Q: The target is a WGR domain-containing protein from Archaea: MKSSRKVGRRDEAMMNKKDEEMKKQVIFMYSTVHLLKKDKIRFYYALKGRDGKTGIVKRYQVEQLGRTVLFVEEKYAKEVHDFLNYWKCKYTTKEVFLKE

The starting binder is a nanobody: QVQLVETGGGLVQPGGSLRLSCTASGFPISKYFMNWVRQAPGKGLEWLSLITVKKGRMSYADSVKGRFTISRDNAKNTLYLQMNSLQPDDTAVYFCARYASVDSDGTDNPFDHWGQGTQVTVSS

Computed backbone of the complex, before any changes:
Amino acid sequence: MKSSRKVGRRDEAMMNKKDEEMKKQVIFMYSTVHLLKKDKIRFYYALKGRDGKTGIVKRYQVEQLGRTVLFVEEKYAKEVHDFLNYWKCKYTTKEVFLKE
Amino acid sequence: QVQLVETGGGLVQPGGSLRLSCTASGFPISKYFMNWVRQAPGKGLEWLSLITVKKGRMSYADSVKGRFTISRDNAKNTLYLQMNSLQPDDTAVYFCARYASVDSDGTDNPFDHWGQGTQVTVSS
Repeated sequence: MKSSRKVGRRDEAMMNKKDEEMKKQVIFMYSTVHLLKKDKIRFYYALKGRDGKTGIVKRYQVEQLGRTVLFVEEKYAKEVHDFLNYWKCKYTTKEVFLKE
Repeated sequence: QVQLVETGGGLVQPGGSLRLSCTASGFPISKYFMNWVRQAPGKGLEWLSLITVKKGRMSYADSVKGRFTISRDNAKNTLYLQMNSLQPDDTAVYFCARYASVDSDGTDNPFDHWGQGTQVTVSS
């Protein structure tokens, strides 16, 4: 369990009330056109494994919204940046707000 | 044949509201991540909102959060964008767009289909 206890939370909650109804997320739109076919396969196995439940998508709770589109909480965005940079992918990002 | 048709645009005064519709044919919208995107005059495309496949979680760009609401009606195969508190900066052509399936071949374009758009003009 990685949840931290909230000390002094009452004052912080009052100041952030509107922002707490929507979580910050980041959409990554990336390219793999630079990869050879064998390296594209290795990329996708590193991303999600054969069953789609392993790799960085499991580790950082990344949701794949499309073949080249990843969706992740802001706190894990650095890990997705590092992953895409390791594979030398070009990509863009968009900060978005999730409402459940 | 996949088709997306946007309707509901028009002229509205600042502070007004509009509801956009996007009717899909050739595929069930419940199976794809559906998005709203707009293009203001002389500008590039701006992503606005998406609704997820299973339990319709909704995401919004900062520029429209709290004012716009995405929804869908799977029985009518129609995506909606309720736009409230419209301002002149919201003037644009509005498109619905479908993300390419995660199972599709290795295209780098995130959107594989989108419609012709519907014009929204906010002017006093």

How does it sit on the target?

A: Every structure and outcome here is computed, not measured. Numbering runs sequentially along each chain, with no antibody scheme.

The binder's Met58 and Tyr60 pair backbone to backbone with target Lys99 and Phe97, and its Arg57 forms a salt bridge with target Glu63. Binder Phe33, Trp47, Ser59 and Tyr99 cover a largely hydrophobic strand surface that includes target Ile27, Leu65, Val69, Phe71 and Val96. CDR3 also reaches the target loops around Ser31 and Arg67.

Q: With that design as the parent, what does Tyr99→Thr/Ser104→Trp do?

A: In CDR3, Tyr99 rests on target Leu65 and Val69, and Ser104 has a backbone hydrogen bond with target Arg67. The mutant ranks worse and has no reliable pose. Reduced hydrophobic cover or added bulk could be responsible.

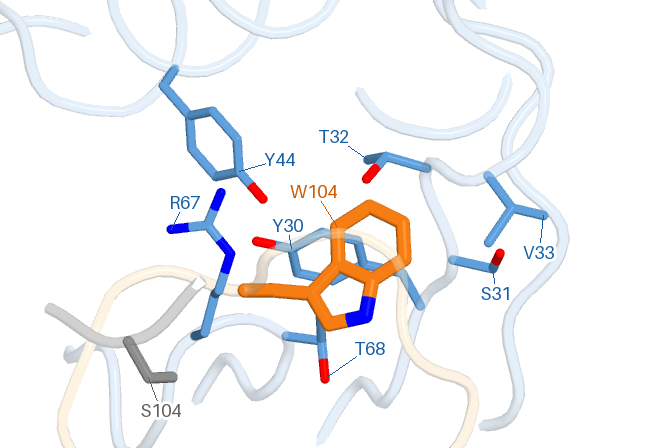
Ser104→Trp is overlaid on the parent's pose, old side chain gray and new orange, with target residues including Ser31, Tyr44 and Arg67 in blue. In every panel, a dashed line is a polar contact in that particular model; the text follows the consensus of the predictions, so the two can differ.

Q: What about Arg57→Lys?

A: Arg57, in CDR2, pairs with target Glu63 and lies against Leu98. Lysine scores below the parent, with no dependable placement. The charge is preserved, so arginine's reach or branched hydrogen-bonding tip may matter.

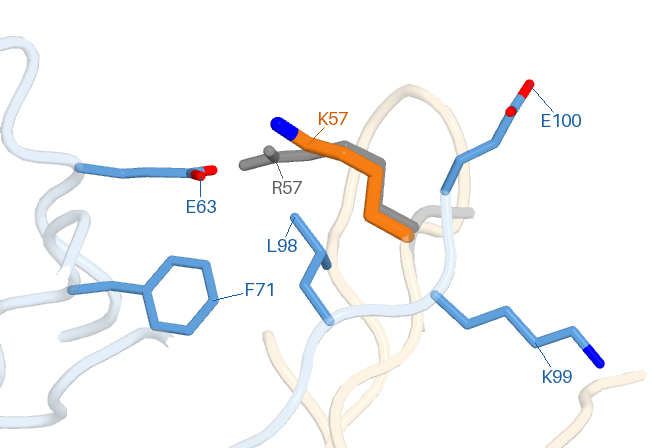
Arg57→Lys is shown with target Glu63, Leu98 and Glu100.

Q: And Tyr99→Pro?

A: This removes the ring covering target Leu65 and Val69. It is predicted to impair binding greatly, and the pose is uncertain. Proline probably covers less surface and may distort the base of CDR3.

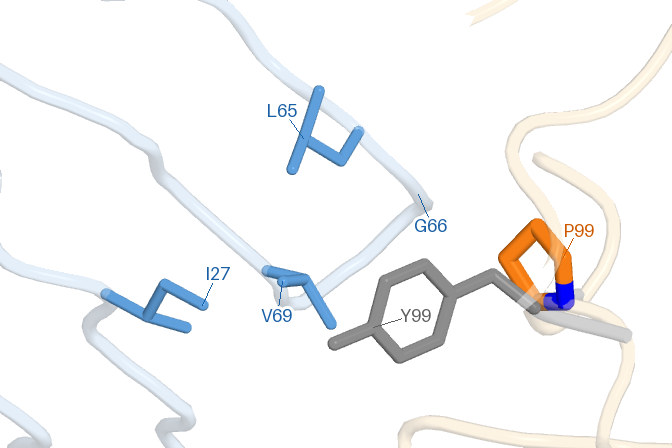
Tyr99→Pro appears beside target Leu65, Gly66 and Val69.

Q: How does Asp108→Asn fare?

A: Asp108, in CDR3, hydrogen-bonds to target Ser31 and the Thr32 backbone, and touches Val33. The mutant ranks far worse and cannot be placed reliably. Asparagine loses the charge and swaps an acceptor for a donor, which may suit this loop poorly.

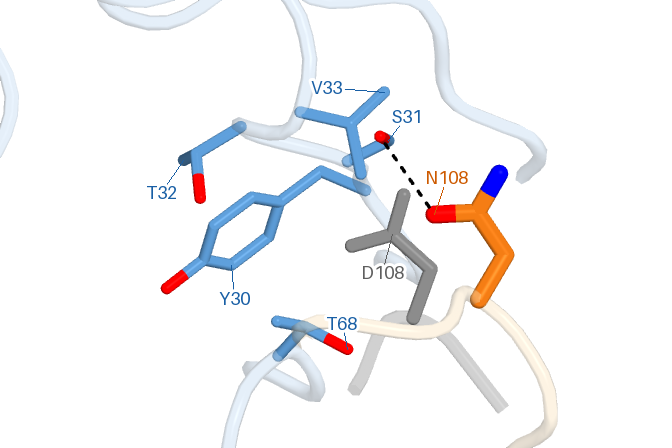
Asp108→Asn is drawn with target Ser31, Thr32 and Val33.

Q: What happens with Met58→Lys/Pro110→Asn?

A: Met58, in CDR2, bonds to the backbone of target Lys99, while Pro110 in CDR3 grazes target Met29, Thr68 and Val69. The pair scores far below the parent, without a trustworthy pose. Losing proline might loosen the loop, but neither mutation is isolated.

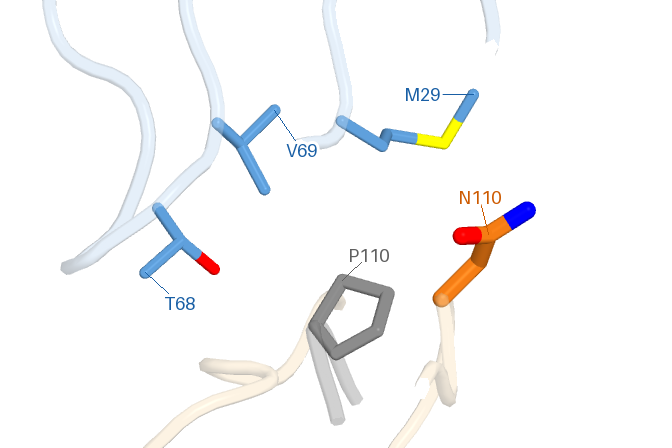
Pro110→Asn is shown near target Met29, Thr68 and Val69.

Q: And Asn109→Met?

A: This CDR3 asparagine has no consistent contact with the target. Methionine is predicted to impair binding severely, and no clear pose emerges. The contacts do not explain why.

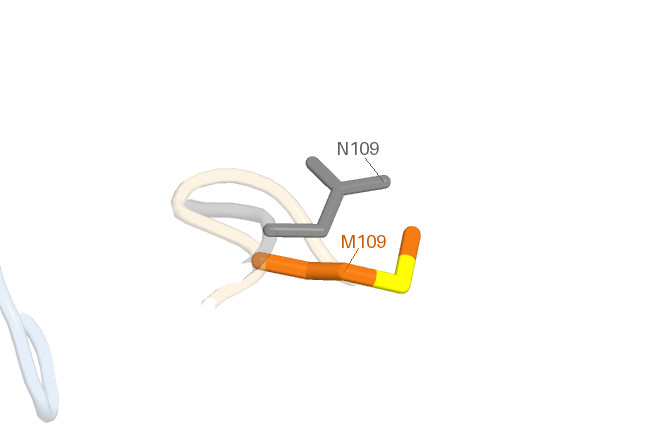
Asn109→Met is shown with no target residue near enough to draw.

Q: What of Arg57→His/Asp108→Asn?

A: These residues hold the salt bridge to target Glu63 and the hydrogen bonds to the target's Ser31 loop, respectively. The mutant ranks far worse, its placement unresolved. Asn108 alone already carries a large penalty, so histidine's share is unclear.

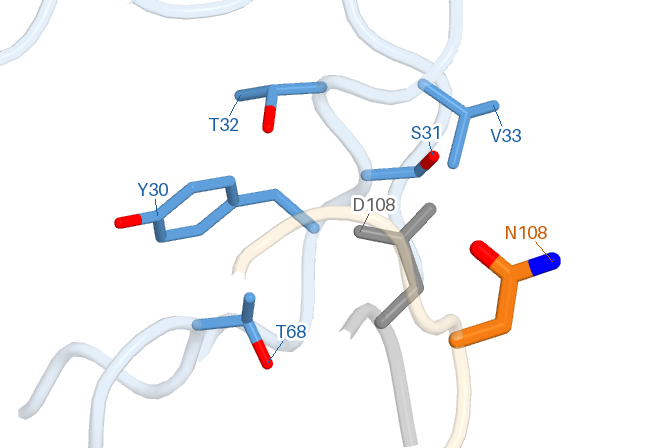
Asp108→Asn is overlaid on the parent's pose beside target Ser31, Thr32 and Val33.

Q: How about Phe33→Leu?

A: Phe33, in CDR1, leans on target Glu63 and Leu65. Leucine scores far below the parent and yields no reliable pose. The broad, flat ring may fill this space better than a branched chain.

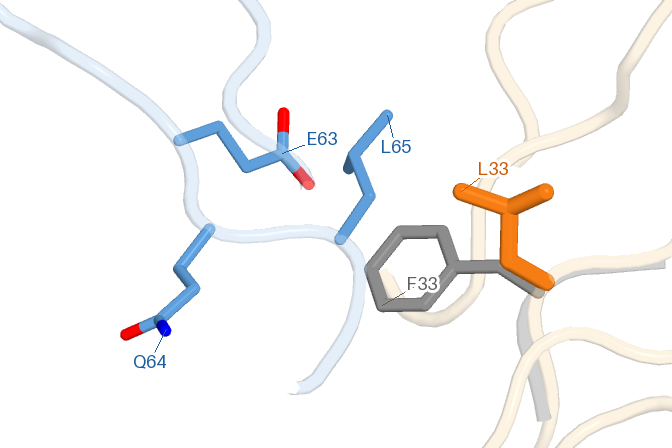
Phe33→Leu appears with target Glu63, Gln64 and Leu65.

Q: And Asp105→Leu?

A: Asp105, in CDR3, only brushes target Arg67. The mutant ranks far worse, with an uncertain pose. Negative charge may be useful near that arginine, though so faint a contact explains little.

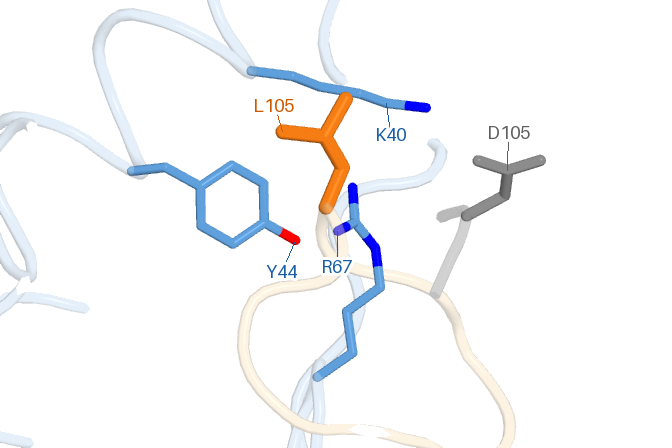
Asp105→Leu is overlaid on the parent's pose near target Lys40, Tyr44 and Arg67.

Q: What does Ser59→Ala do?

A: Ser59, in CDR2, sits against target Phe71 and Val96. Alanine is predicted to improve binding greatly, and this mutant becomes the parent. Ala59 keeps both contacts and adds target Leu98. Elsewhere, binder Tyr60 meets target Met22, and binder Ser104 and Asn109 gain hydrogen bonds to target Arg67. Burying a hydroxyl among nonpolar groups is costly, so a methyl group probably suits this patch better.

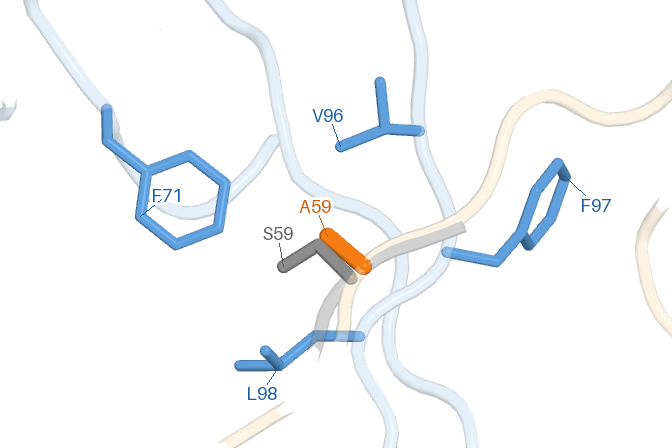
Ser59→Ala is shown with target Phe71, Val96 and Leu98.

Q: On that parent, what about Asp108→Pro?

A: Asp108 now hydrogen-bonds with target Ser31, Thr32, Val33 and Thr68. Proline scores far below the parent. It touches target Thr92 instead, and binder Ala100 and Ser104 lose hydrogen bonds to target Arg67. As with asparagine, the result suggests that the carboxylate anchors CDR3.

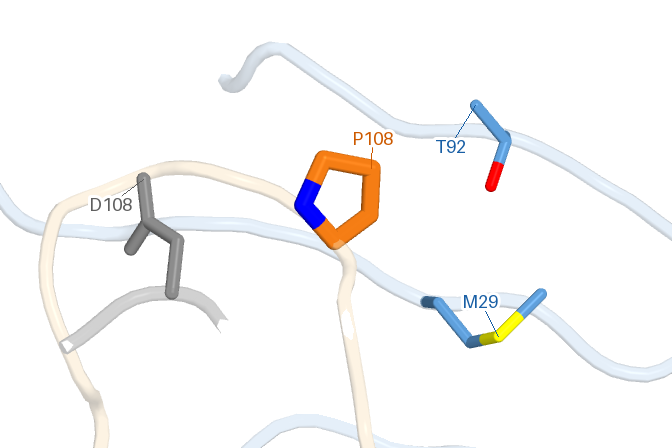
Asp108→Pro is drawn near target Met29 and Thr92, with the parent overlaid on the new pose.

Q: And Thr107→Asp?

A: Thr107, in CDR3, makes a backbone hydrogen bond with target Arg67. The mutant ranks better and is carried forward. Asp107 keeps that bond and adds a salt bridge to the same arginine, so charge pairing is the likely reason. Binder Asp105 also gains a backbone hydrogen bond there, and binder Arg57 gains a salt bridge to target Glu100.

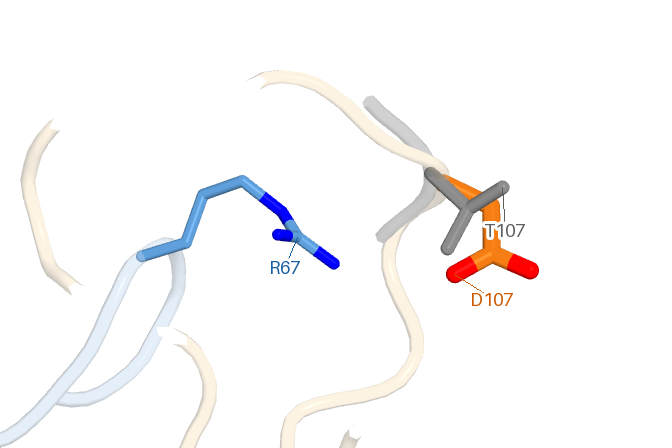
Thr107→Asp appears beside target Arg67.

Q: How does Pro110→Glu compare?

A: In this parent, Pro110 rests against target Met29. Glutamate is predicted to impair binding sharply. It finds no lasting partner, and binder Ala100 and Asp107 lose their backbone hydrogen bonds with target Arg67. Proline's rigidity may hold the loop in shape for those bonds.

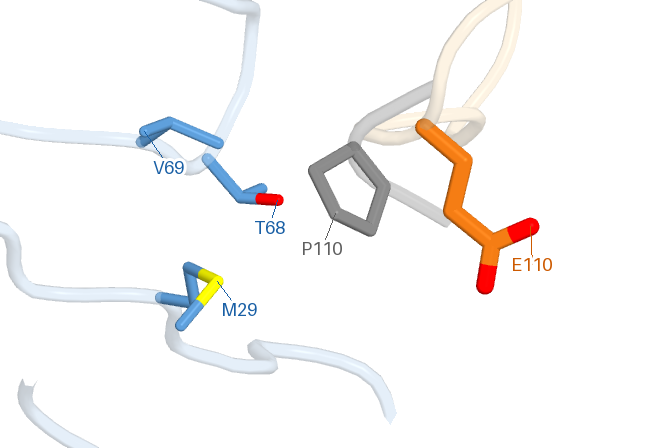
Pro110→Glu is shown with target Met29, Thr68 and Val69.

Q: What about Arg57→Tyr/Ala59→Met?

A: Arg57 bridges target Glu63 and Glu100 and touches Leu98, while Ala59 faces target Phe71 and Val96. The mutant ranks far worse and lacks a credible pose. Tyrosine cannot form salt bridges and methionine may crowd the patch, so either could contribute.

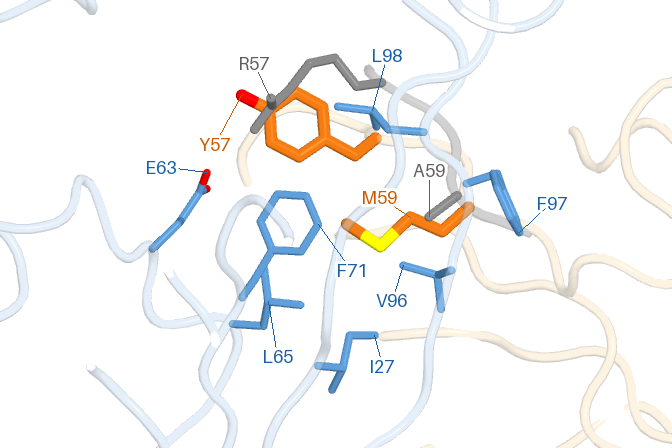
Arg57→Tyr/Ala59→Met is drawn with target Glu63, Phe71, Val96 and Leu98.

Q: And Tyr99→Phe/Gly106→Asn?

A: Tyr99 covers target Leu65 and Val69, and Gly106, also in CDR3, skims target Arg67. The pair scores above the parent and replaces it. Phe99 keeps its contacts and adds target Met29, while Asn106 only brushes target Arg67 and Thr68. Binder Asp107 gains backbone hydrogen bonds with target Ser31 and Thr32, although binder Arg57 loses its bridge to target Glu100. Dropping the hydroxyl plausibly suits the nonpolar surface, but neither mutation can be credited alone.

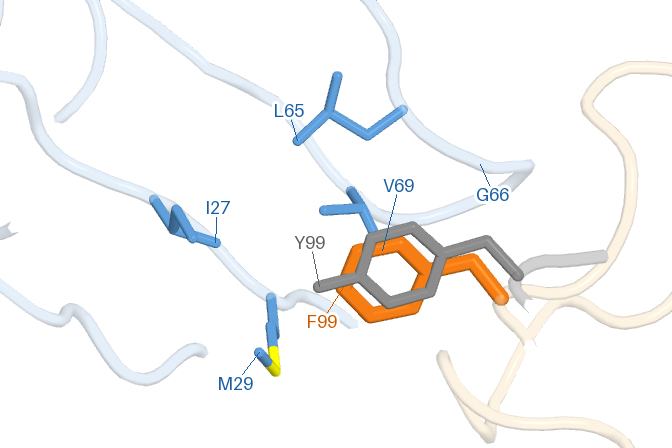
Tyr99→Phe appears with target Met29, Leu65 and Val69.

Q: What does Phe99→Tyr/Pro110→Leu do?

A: Both residues touch target Met29, and Phe99 also meets target Leu65 and Val69. The mutant ranks far worse. Leu110 still reaches that methionine, but Tyr99 keeps only the other two contacts. Backbone hydrogen bonds from binder Ala100 to target Arg67 and from binder Asp107 to target Ser31 disappear. This fits a shaping role for proline, though the restored hydroxyl may contribute.

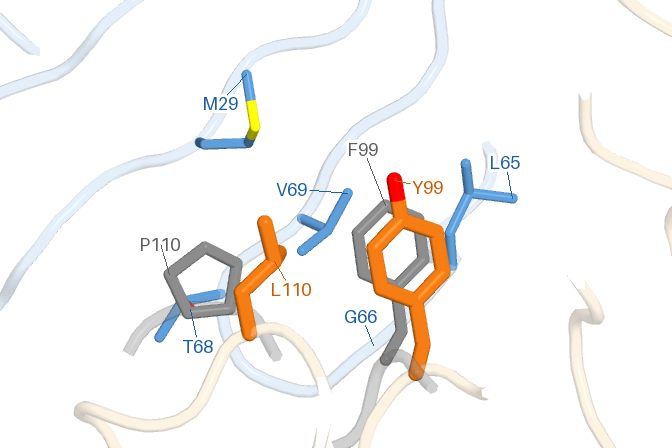
Phe99→Tyr/Pro110→Leu is shown beside target Met29, Leu65 and Val69.

Q: How about Phe33→Leu/Phe99→Met?

A: Both rings lie on target Leu65, with Phe99 extending to target Met29 and Val69. The pair is predicted to impair binding. Leu33 keeps its contact, while Met99 trades target Met29 for Gly66. Rings may cover this surface more snugly, but the two effects cannot be separated.

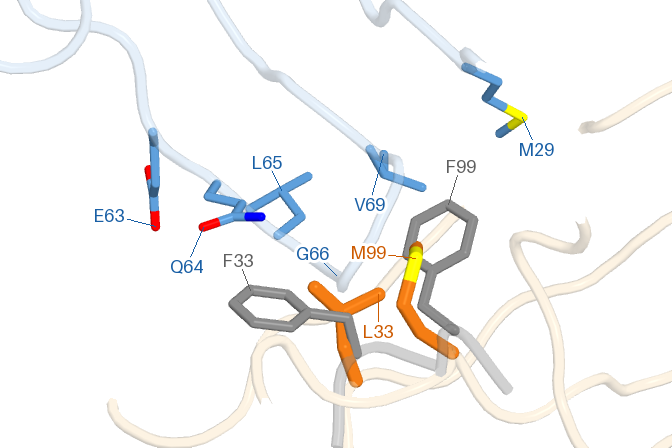
Phe33→Leu/Phe99→Met is drawn with target Met29, Leu65, Gly66 and Val69.

Q: And Leu50→Lys?

A: Leu50, in CDR2, touches target Leu65. Lysine scores far below the parent. It keeps that contact and adds target Phe71, but probably buries an unpaired charge among hydrophobic side chains.

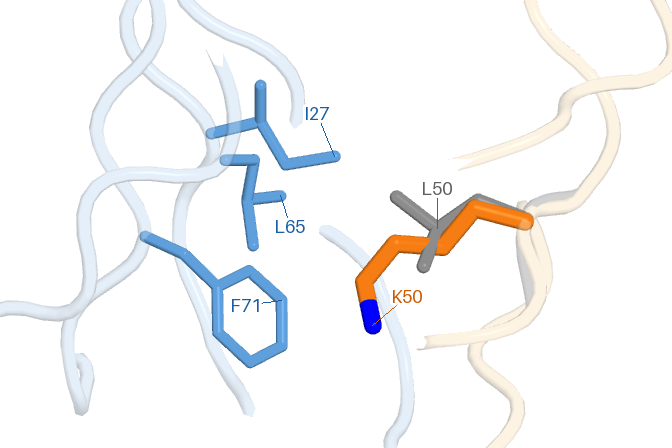
Leu50→Lys appears with target Ile27, Leu65 and Phe71.

Q: Which design ranks best overall?

A: The one carrying Ser59→Ala/Tyr99→Phe/Gly106→Asn/Thr107→Asp: QVQLVETGGGLVQPGGSLRLSCTASGFPISKYFMNWVRQAPGKGLEWLSLITVKKGRMAYADSVKGRFTISRDNAKNTLYLQMNSLQPDDTAVYFCARFASVDSDNDDNPFDHWGQGTQVTVSS

It ranks far better than the start, and its interface is predicted with confidence.

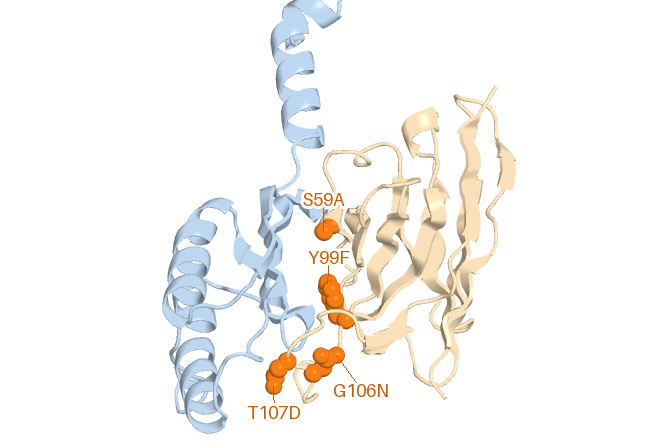
The final complex shows the target in pale blue and the binder in pale orange, with side chains that differ from the start as orange spheres.

Q: What does this target want from a binder?

A: The predictions favor nonpolar cover over the target's strands: a small alanine at binder position 59, leucine at 50, and phenylalanine at 33 and probably 99. Binder Trp47 extends that cover, while the backbones of binder Met58 and Tyr60 pair with a target strand.

Around this core, they favor matched polar partners. Binder Arg57 meets target Glu63, binder Asp107 pairs with target Arg67 and Lys40, and binder Asp108 hydrogen-bonds to target Ser31. Binder Pro110 appears to shape CDR3, and Asp105 and Asn109 in that loop seem worth keeping despite their sparse starting contacts.

They disfavor charge or a hydroxyl in the hydrophobic patch, proline at binder positions 99 or 108, and even conservative replacements for the binder's Arg57 and Asp108.